The target is a Fis family transcriptional regulator from Cyanobacteriota, or possibly one domain of it. The site considered here is mostly helical, with hydrophobic side chains lying among polar and charged ones.

Target sequence: MDVAILTAFLTPFLPFLTKLGEKAAESAAGKLGTDAWEKAKALWTKLHPKLEEKEAAKEAVDDVVKNPEDADLQTVLRMQLKKLLEKDENAALAKELAQIMNENAPDGTSGTQIIQTVLENSGVVAGQITGGTVIGSIQMKDKGSAS

The binder is a nanobody, whose framework carries the variable loops CDR1, CDR2 and CDR3.

Starting sequence: QVQLVESGGGLVQAGDSLRLSCAASGRITEDFLFAWFRQAPGKEREFVAAISYSGDSTYYADSVRGRFTISKDNAKNTVNLRMNSLKSEDTAIYYCAALRIYSILSGQPGGNSGYWGQGTQVTVSS

In silico complex, binder last:
Amino acid sequence: MDVAILTAFLTPFLPFLTKLGEKAAESAAGKLGTDAWEKAKALWTKLHPKLEEKEAAKEAVDDVVKNPEDADLQTVLRMQLKKLLEKDENAALAKELAQIMNENAPDGTSGTQIIQTVLENSGVVAGQITGGTVIGSIQMKDKGSAS
Amino acid sequence: QVQLVESGGGLVQAGDSLRLSCAASGRITEDFLFAWFRQAPGKEREFVAAISYSGDSTYYADSVRGRFTISKDNAKNTVNLRMNSLKSEDTAIYYCAALRIYSILSGQPGGNSGYWGQGTQVTVSS
């Protein structure tokens, strides 16, 4: 199981997965896609009970929910998931999560396919290249993430 | 501080092969993918290929599938793009990027988004 991909896939959904209410679910499905949202829910249903067993893991999730763009907090969450999923008693869980990540959605979309679709469409979204954020001056200015 | 530097571009004839390399300096963590994008004059930038930090997952645009191969050399901290059977349509500036997956998926390419190289020109003549 590639924990880095799992963590990165879940992170945009965590603010929605940890909230109660129909509006949050509708917003997540609309912004990120219905199939991606359903996959994130399936992953979370399996992971959440195990994360609740350890205070450090709970805190890591809460911190990312509050600041999803913070790279240091994401790293802490990734490390907590890695520690959890590398334990022998969680081998079945790790296998289930891998199956969900690789499973085709009803429309034929898999977790891997979602990443490819986003990359293919990211020219405008990630592509500050066409808009003048290419080259390090603007990216370096925006790189407050080096914290 | 992360820097990405592309090399290996040039002028070639249709049907030729070319290898691009992207050297990464600085610390890049497991939550990044490495990608190649390209931009031809007057067109929007387009995705070419990507590889996960672990190297276990690769992604290709349909226009290059079967002709281009992305790979990583962890010992050298480089990401390579081998381009075979080049066509005039492959003429573009090729950019290496290290992109945080969550930033792409959240629609927020600024902030904690990725790192981009300066680009290397590939020109394919008939």
């Amino acid at each position: 199981m590639d924990v880095a991909i799992l963590t990165a896939f879940l992170t945009p959904f965590l603010p929605f997965l940890t909230k109660l209410g129909e509006k949050a679910a509708e917003s997540a499905a609309g912004k990120l896609g219905t199939d991606a949202w359903e996959k994130a829910k399936a992953l979370w249903t399996k992971l959440h009970p195990k994360l609740e067993e350890k205070e450090a893991a709970k805190e890591a999730v809460d911190d990312v929910v509050k600041n999803p763009e913070d790279a240091d907090l994401q790293t802490v969450l990734r490390m907590q998931l890695k520690k959890l999923l590398e334990k022998d008693e969680n081998a079945a869980l790790a296998k289930e999560l891998a199956q969900i990540m690789n499973e085709n959605a009803p429309d034929g979309t898999s977790g891997t396919q979602i990443i490819q679709t986003v990359l293919e469409n990211s020219g405008v979204v990630a592509g500050q290249i066409t808009g003048g954020t290419v080259i390090g001056s603007i990216q370096m200015k925006d790189k407050g993430s080096a914290s | 501080q992360v820097q990405l530097v592309e090399s290996g571009g040039g002028l070639v004839q249709a049907g030729d092969s070319l290898r691009l390399s992207c050297a990464a300096s600085g610390r890049i963590t497991e939550d990044f993918l490495f990608a190649w994008f390209r931009q031809a004059p007057g067109k929007e930038r387009e995705f070419v290929a990507a590889i996960s930090y672990s190297g276990d997952s690769t992604y290709y645009a349909d226009s290059v599938r079967g002709r281009f191969t992305i790979s990583k050399d962890n010992a050298k901290n480089t990401v390579n793009l081998r381009m075979n059977s080049l066509k005039s349509e492959d003429t573009a500036i090729y950019y290496c990027a290290a992109l945080r997956i969550y930033s792409i998926l959240s629609g927020q390419p600024g902030g904690n988004s990725g790192y981009w190289g300066q680009g290397t020109q590939v020109t394919v003549s008939s």

Residues are numbered sequentially along each chain, not by an antibody scheme. Nothing here is measured at the bench: all structures and effects on binding are a model's predictions. Each candidate is made from, and compared with, the best design so far, called the incumbent. The first incumbent is the starting nanobody, which the model cannot place reliably on the target.

## Candidate 1: D31→S

The CDR1 edit D31→S lowers predicted affinity. It exchanges a negative charge for a small hydroxyl group, but neither version has a trustworthy pose, so the loss cannot be traced to a contact.

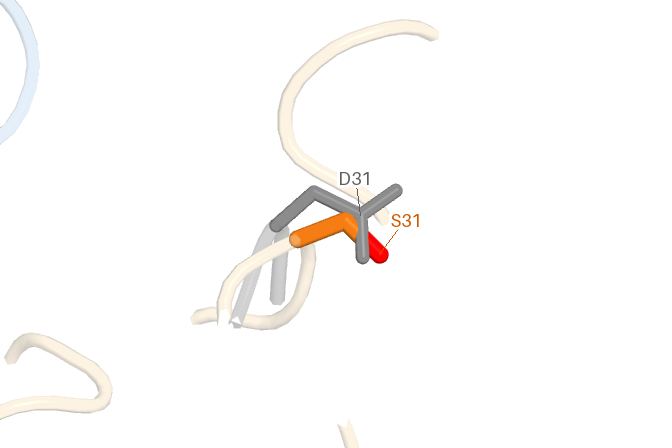
D31→S, with the old binder laid onto the new pose, the old side chain gray and the new one orange; target residues, blue in close-ups, are too distant to appear. Each close-up shows one of several predicted models, with close polar atoms joined by dashes; the text counts only contacts that most of the models share.

## Candidate 2: L33→M, S52→L, Y115→F

With L33→M in CDR1, S52→L in CDR2 and Y115→F in CDR3, predicted affinity is lower. The edits remove hydroxyl groups and make the loops greasier overall, yet the binder's placement stays uncertain.

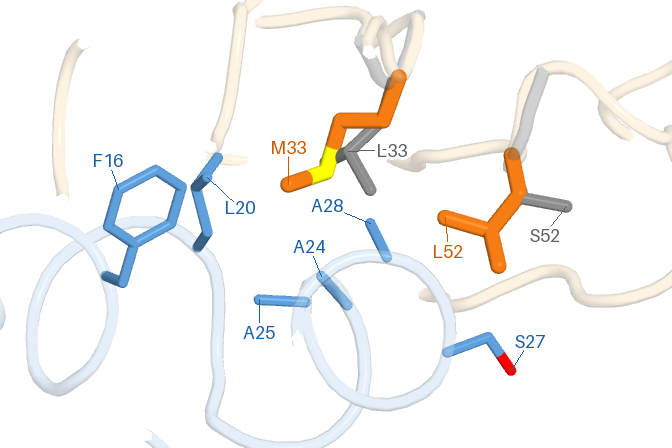
L33→M and S52→L, with the old binder laid onto the new pose, near target F16, L20, A24 and A28.

## Candidate 3: Y102→R

Y102→R in CDR3 leaves predicted affinity about the same. Trading an aromatic ring for a positive charge is a big chemical change, but without a defined interface the tie says little about this position.

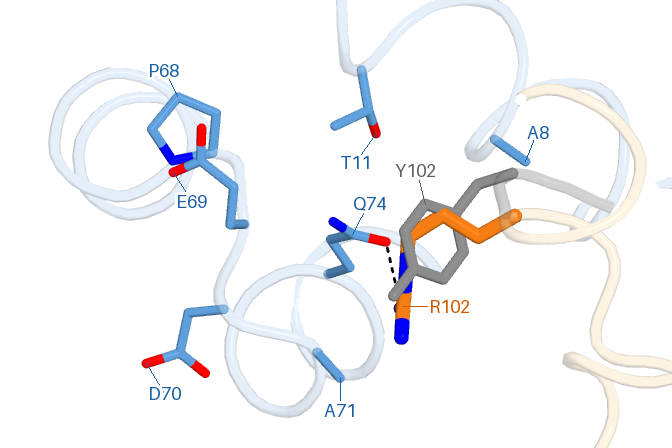
Y102→R beside target A8, T11, E69, D70 and Q74.

## Candidate 4: D31→E, Y115→T

Pairing D31→E in CDR1 with Y115→T in CDR3 makes no clear difference to predicted affinity. Glutamate keeps the charge that serine removed, which may suggest that an acid is useful at binder position 31. The second edit and the unresolved pose make that a weak inference.

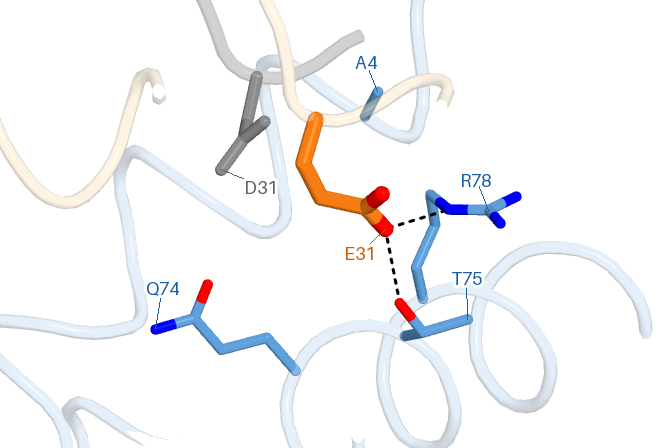
D31→E with target A4, Q74, T75 and R78.

## Candidate 5: S54→R, S57→M, N112→R

This candidate combines S54→R and S57→M in CDR2 with N112→R in CDR3, and predicted affinity falls. Small polar residues give way to long ones, and positive charge increases. Either could be responsible, and there are no dependable contacts to consult.

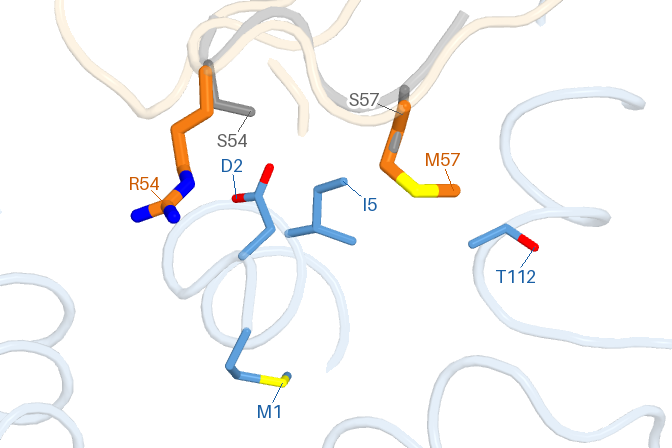
S54→R and S57→M near target M1, D2, I5 and T112.

## Candidate 6: R100→L, I101→Y, Y102→L

Rewriting part of CDR3 with R100→L, I101→Y and Y102→L gives lower predicted affinity. The loop loses a charge and its aromatic ring moves by one position. The binder still finds no convincing seat, leaving the cause open.

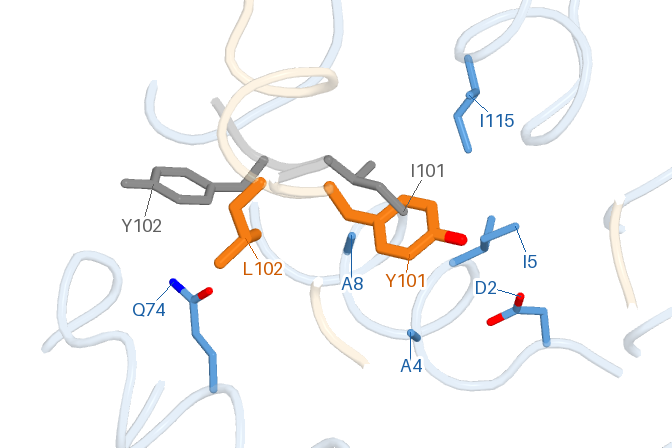
I101→Y and Y102→L, with the old binder laid onto the new pose, among target A4, I5, A8, Q74 and I115.

## Candidate 7: G107→K

After G107→K in CDR3, predicted affinity is essentially unchanged. Lysine adds a charge and restricts the backbone more than glycine does, but the pose remains undetermined.

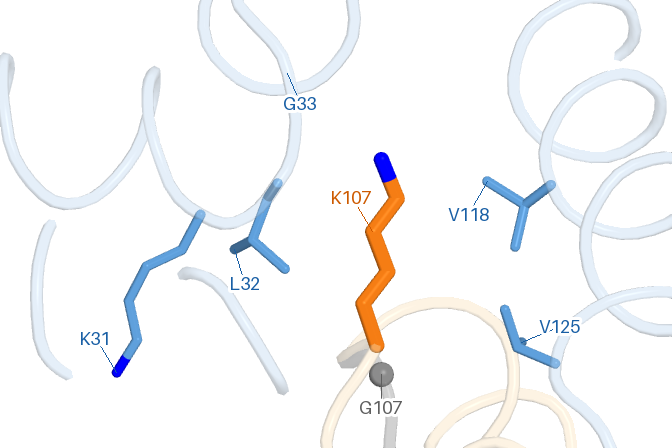
G107→K with target K31, L32, G33, V118 and V125.

## Candidate 8: L33→W, I104→K

L33→W in CDR1 and I104→K in CDR3 together lower predicted affinity. One aliphatic residue becomes bulky and the other charged. Either could spoil a hydrophobic surface, though the structures are too uncertain to show it.

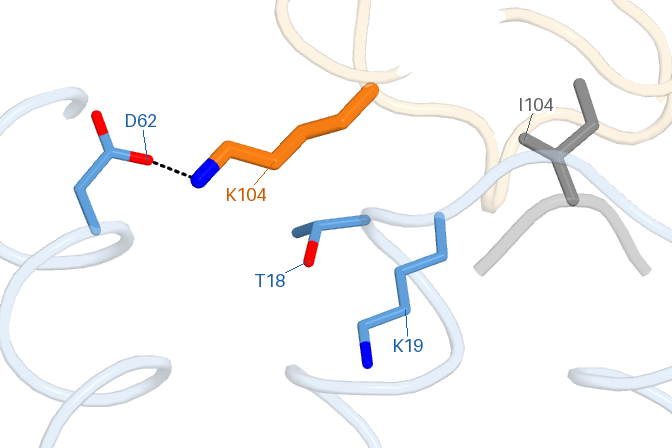
I104→K, with the old binder laid onto the new pose, near target T18, K19 and D62.

## Candidate 9: S57→K, Y102→N, Y115→F

With S57→K in CDR2 and Y102→N and Y115→F in CDR3, predicted affinity stays roughly level. Adding a charge, removing a ring and dropping a hydroxyl produce no reliable interface. The starting nanobody remains the incumbent.

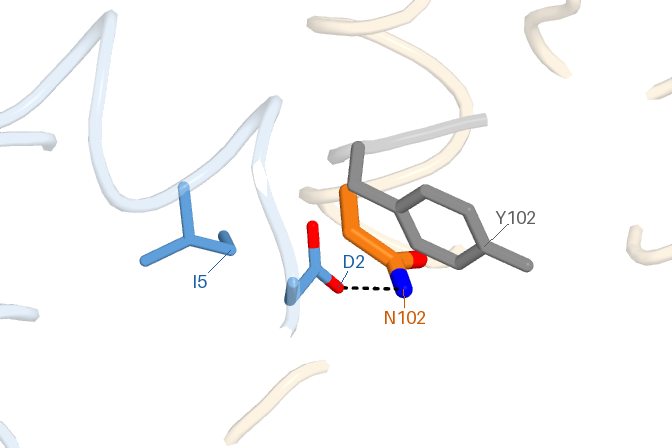
Y102→N, with the old binder laid onto the new pose, beside target D2 and I5.

## Candidate 10: R100→N, G110→N, G111→S

The CDR3 edits R100→N, G110→N and G111→S make predicted affinity far higher, and all are carried into the new incumbent. The model now places the binder with confidence.

Direct contacts do not explain the gain. Binder N100 and S111 make no consistent contact with the target, and N110 only grazes target E69. Replacing glycines may narrow the loop's range of shapes, and removing arginine may relieve awkward bulk or charge, letting neighbouring residues engage. These are inferences, and no single edit can be credited.

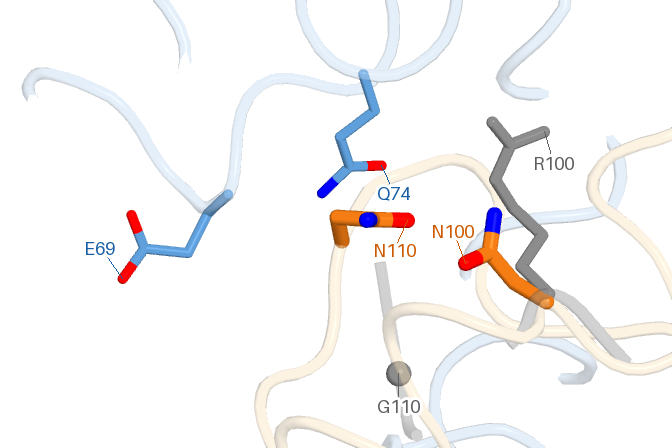
R100→N and G110→N, with the old binder laid onto the new pose, near target E69 and Q74.

## Candidate 11: Q108→R

Q108→R in CDR3 sends predicted affinity far lower. The glutamine rests against target E69, and arginine keeps that contact while adding a salt bridge. A close approach of like charges, binder D56 and target D2, also disappears. Both changes look favorable, so the contacts fail to account for the result. A new salt bridge is no guarantee of a better design.

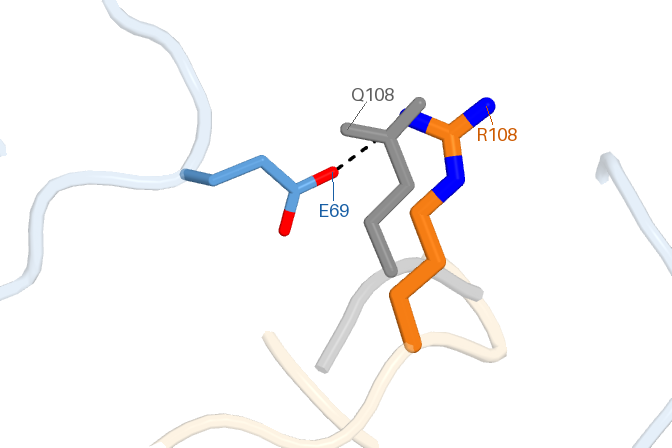
Q108→R beside target E69.

## Candidate 12: E30→L, S52→Q, I104→V

Making E30→L in CDR1, S52→Q in CDR2 and I104→V in CDR3 leaves predicted affinity much lower, and the pose becomes unreliable again.

In the incumbent, binder E30 forms a salt bridge with target R78, which leucine cannot do. Binder S52 hydrogen-bonds to target D2 and lies against target I5, where glutamine may be too long. Binder I104 meets target V118 and L119, which the shorter valine may reach less well. Any of these could contribute.

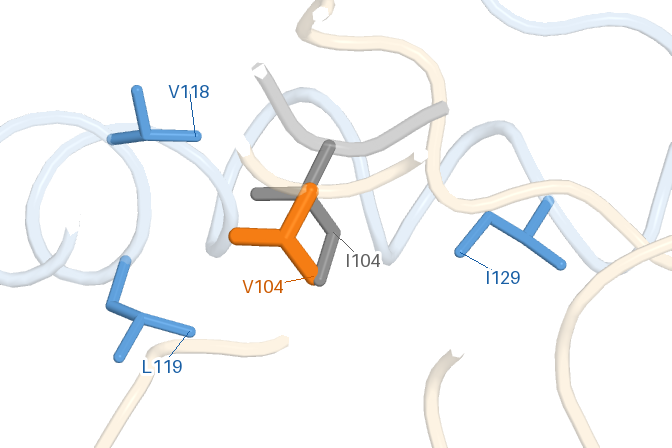
I104→V with target V118, L119 and I129.

## Candidate 13: Y102→V, G114→A

When CDR3 takes Y102→V and G114→A, predicted affinity drops sharply. The tyrosine spans target T7, A8, T11 and Q74, whereas valine reaches only A8 and Q74. Binder position 114 goes from brushing target T133 to sitting against target V125, and the binder adopts a different pose. Losing the ring's broad surface is a plausible cause, but it cannot be separated from the alanine's effect.

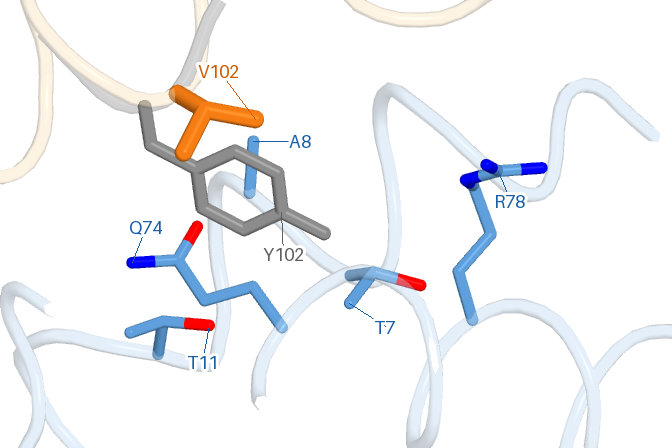
Y102→V with target T7, A8, T11, Q74 and R78.

## Candidate 14: S54→Y, G107→S, Y115→S

S54→Y in CDR2, joined by G107→S and Y115→S in CDR3, yields far lower predicted affinity, with no dependable pose. Of these positions, only S54 steadily touches the target in the incumbent, through a hydrogen bond to target D2. Tyrosine holds its hydroxyl much farther from the backbone and probably cannot reproduce that bond. The CDR3 edits could also disturb the loop's shape.

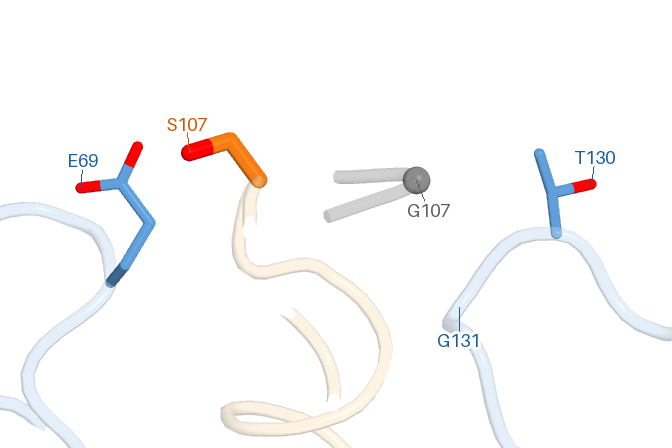
G107→S, with the variant laid onto the earlier design's pose, near target E69, T130 and G131.

## Candidate 15: I104→L

I104→L in CDR3 raises predicted affinity, and this candidate becomes the incumbent. Leucine keeps isoleucine's contacts with target V118 and L119 and also reaches target I138. The two side chains are the same size but branch at different carbons, so the gain probably reflects a better fit to this hydrophobic patch. Because the edit is made alone, it earns the credit.

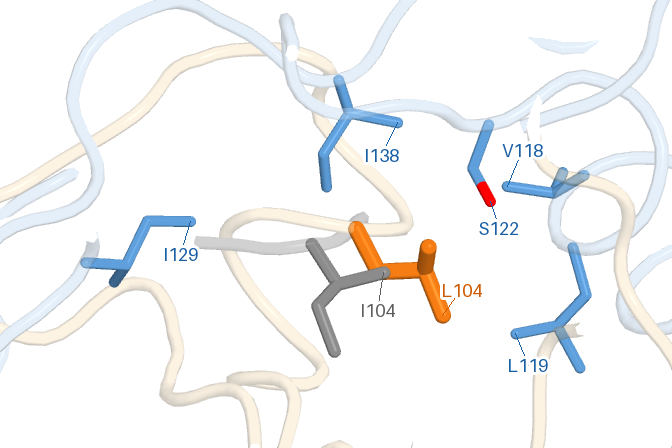
I104→L among target V118, L119, S122, I129 and I138.

## Candidate 16: Y102→F, P109→L

With Y102→F and P109→L in CDR3, predicted affinity is higher, and both edits are kept. Phenylalanine covers target T7, A8, T11 and Q74 just as tyrosine does, suggesting that the hydroxyl is dispensable. At binder position 109, proline's contact with target S137 gives way to leucine against target I129, a hydrophobic pairing with a freer backbone.

The pose also shifts. Binder E44 now meets target V124, binder W116 meets target T130, and binder Q108 gains a hydrogen bond to target E69. The benefit may come from either edit or from this wider adjustment.

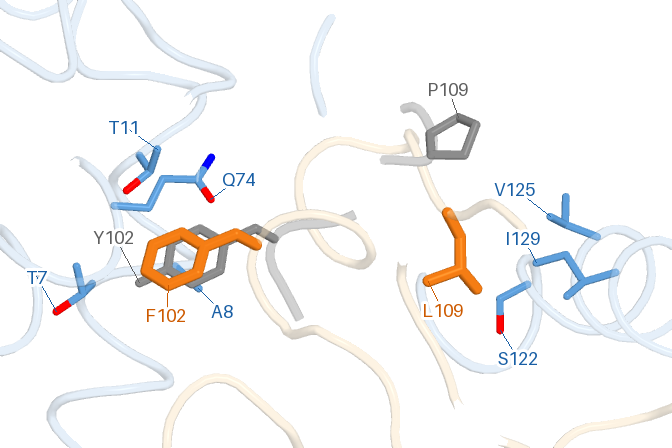
Y102→F and P109→L with target T7, A8, T11, Q74, S122, V125 and I129.

## The resulting design

Candidate 16 is the best overall, with a confidently modelled interface and far higher predicted affinity than the start. It carries R100→N, Y102→F, I104→L, P109→L, G110→N and G111→S, all in CDR3.

Final sequence: QVQLVESGGGLVQAGDSLRLSCAASGRITEDFLFAWFRQAPGKEREFVAAISYSGDSTYYADSVRGRFTISKDNAKNTVNLRMNSLKSEDTAIYYCAALNIFSLLSGQLNSNSGYWGQGTQVTVSS

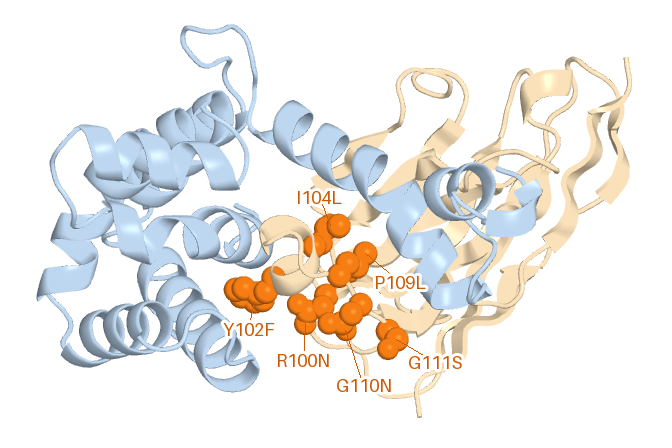
The whole final complex, with the target pale blue, the binder pale orange and side chains that differ from the start as orange spheres.

## What this target wants

The predictions favor a hydrophobic CDR3 surface laid across the target's helices. Binder I101 and L105 meet the region around target A8, and an aromatic ring at binder position 102 spans target T7, A8, T11 and Q74. Leucine is favored at binder position 104, against target V118 and L119, although its contact with target I138 does not persist in the final pose. Binder L109 covers target I129. Beyond this loop, binder L33, F47, A50 and Y59 gather around target L119, while framework F37, E44, R45 and W116 lie along the target from G123 to T130.

Around that core, the modelled interface uses matched polar groups. The binder's acidic E30 and D31 pair with target R78, and E30 also with target K82. Small hydroxyl residues at binder positions 52, 54 and 57 hydrogen-bond to target D2. Binder Q108 bonds to target E69, and binder D62, R65 and the backbone of Y60 bond to target Q116.

The clearest thing to avoid is arginine at binder position 108. Grouped edits argue more tentatively against removing the acid at 30, enlarging the CDR2 serines or shrinking the ring at 102 once the binder is seated. The predictions also favor keeping binder N100, N110 and S111 together: they hardly touch the target, but may shape the loop that does.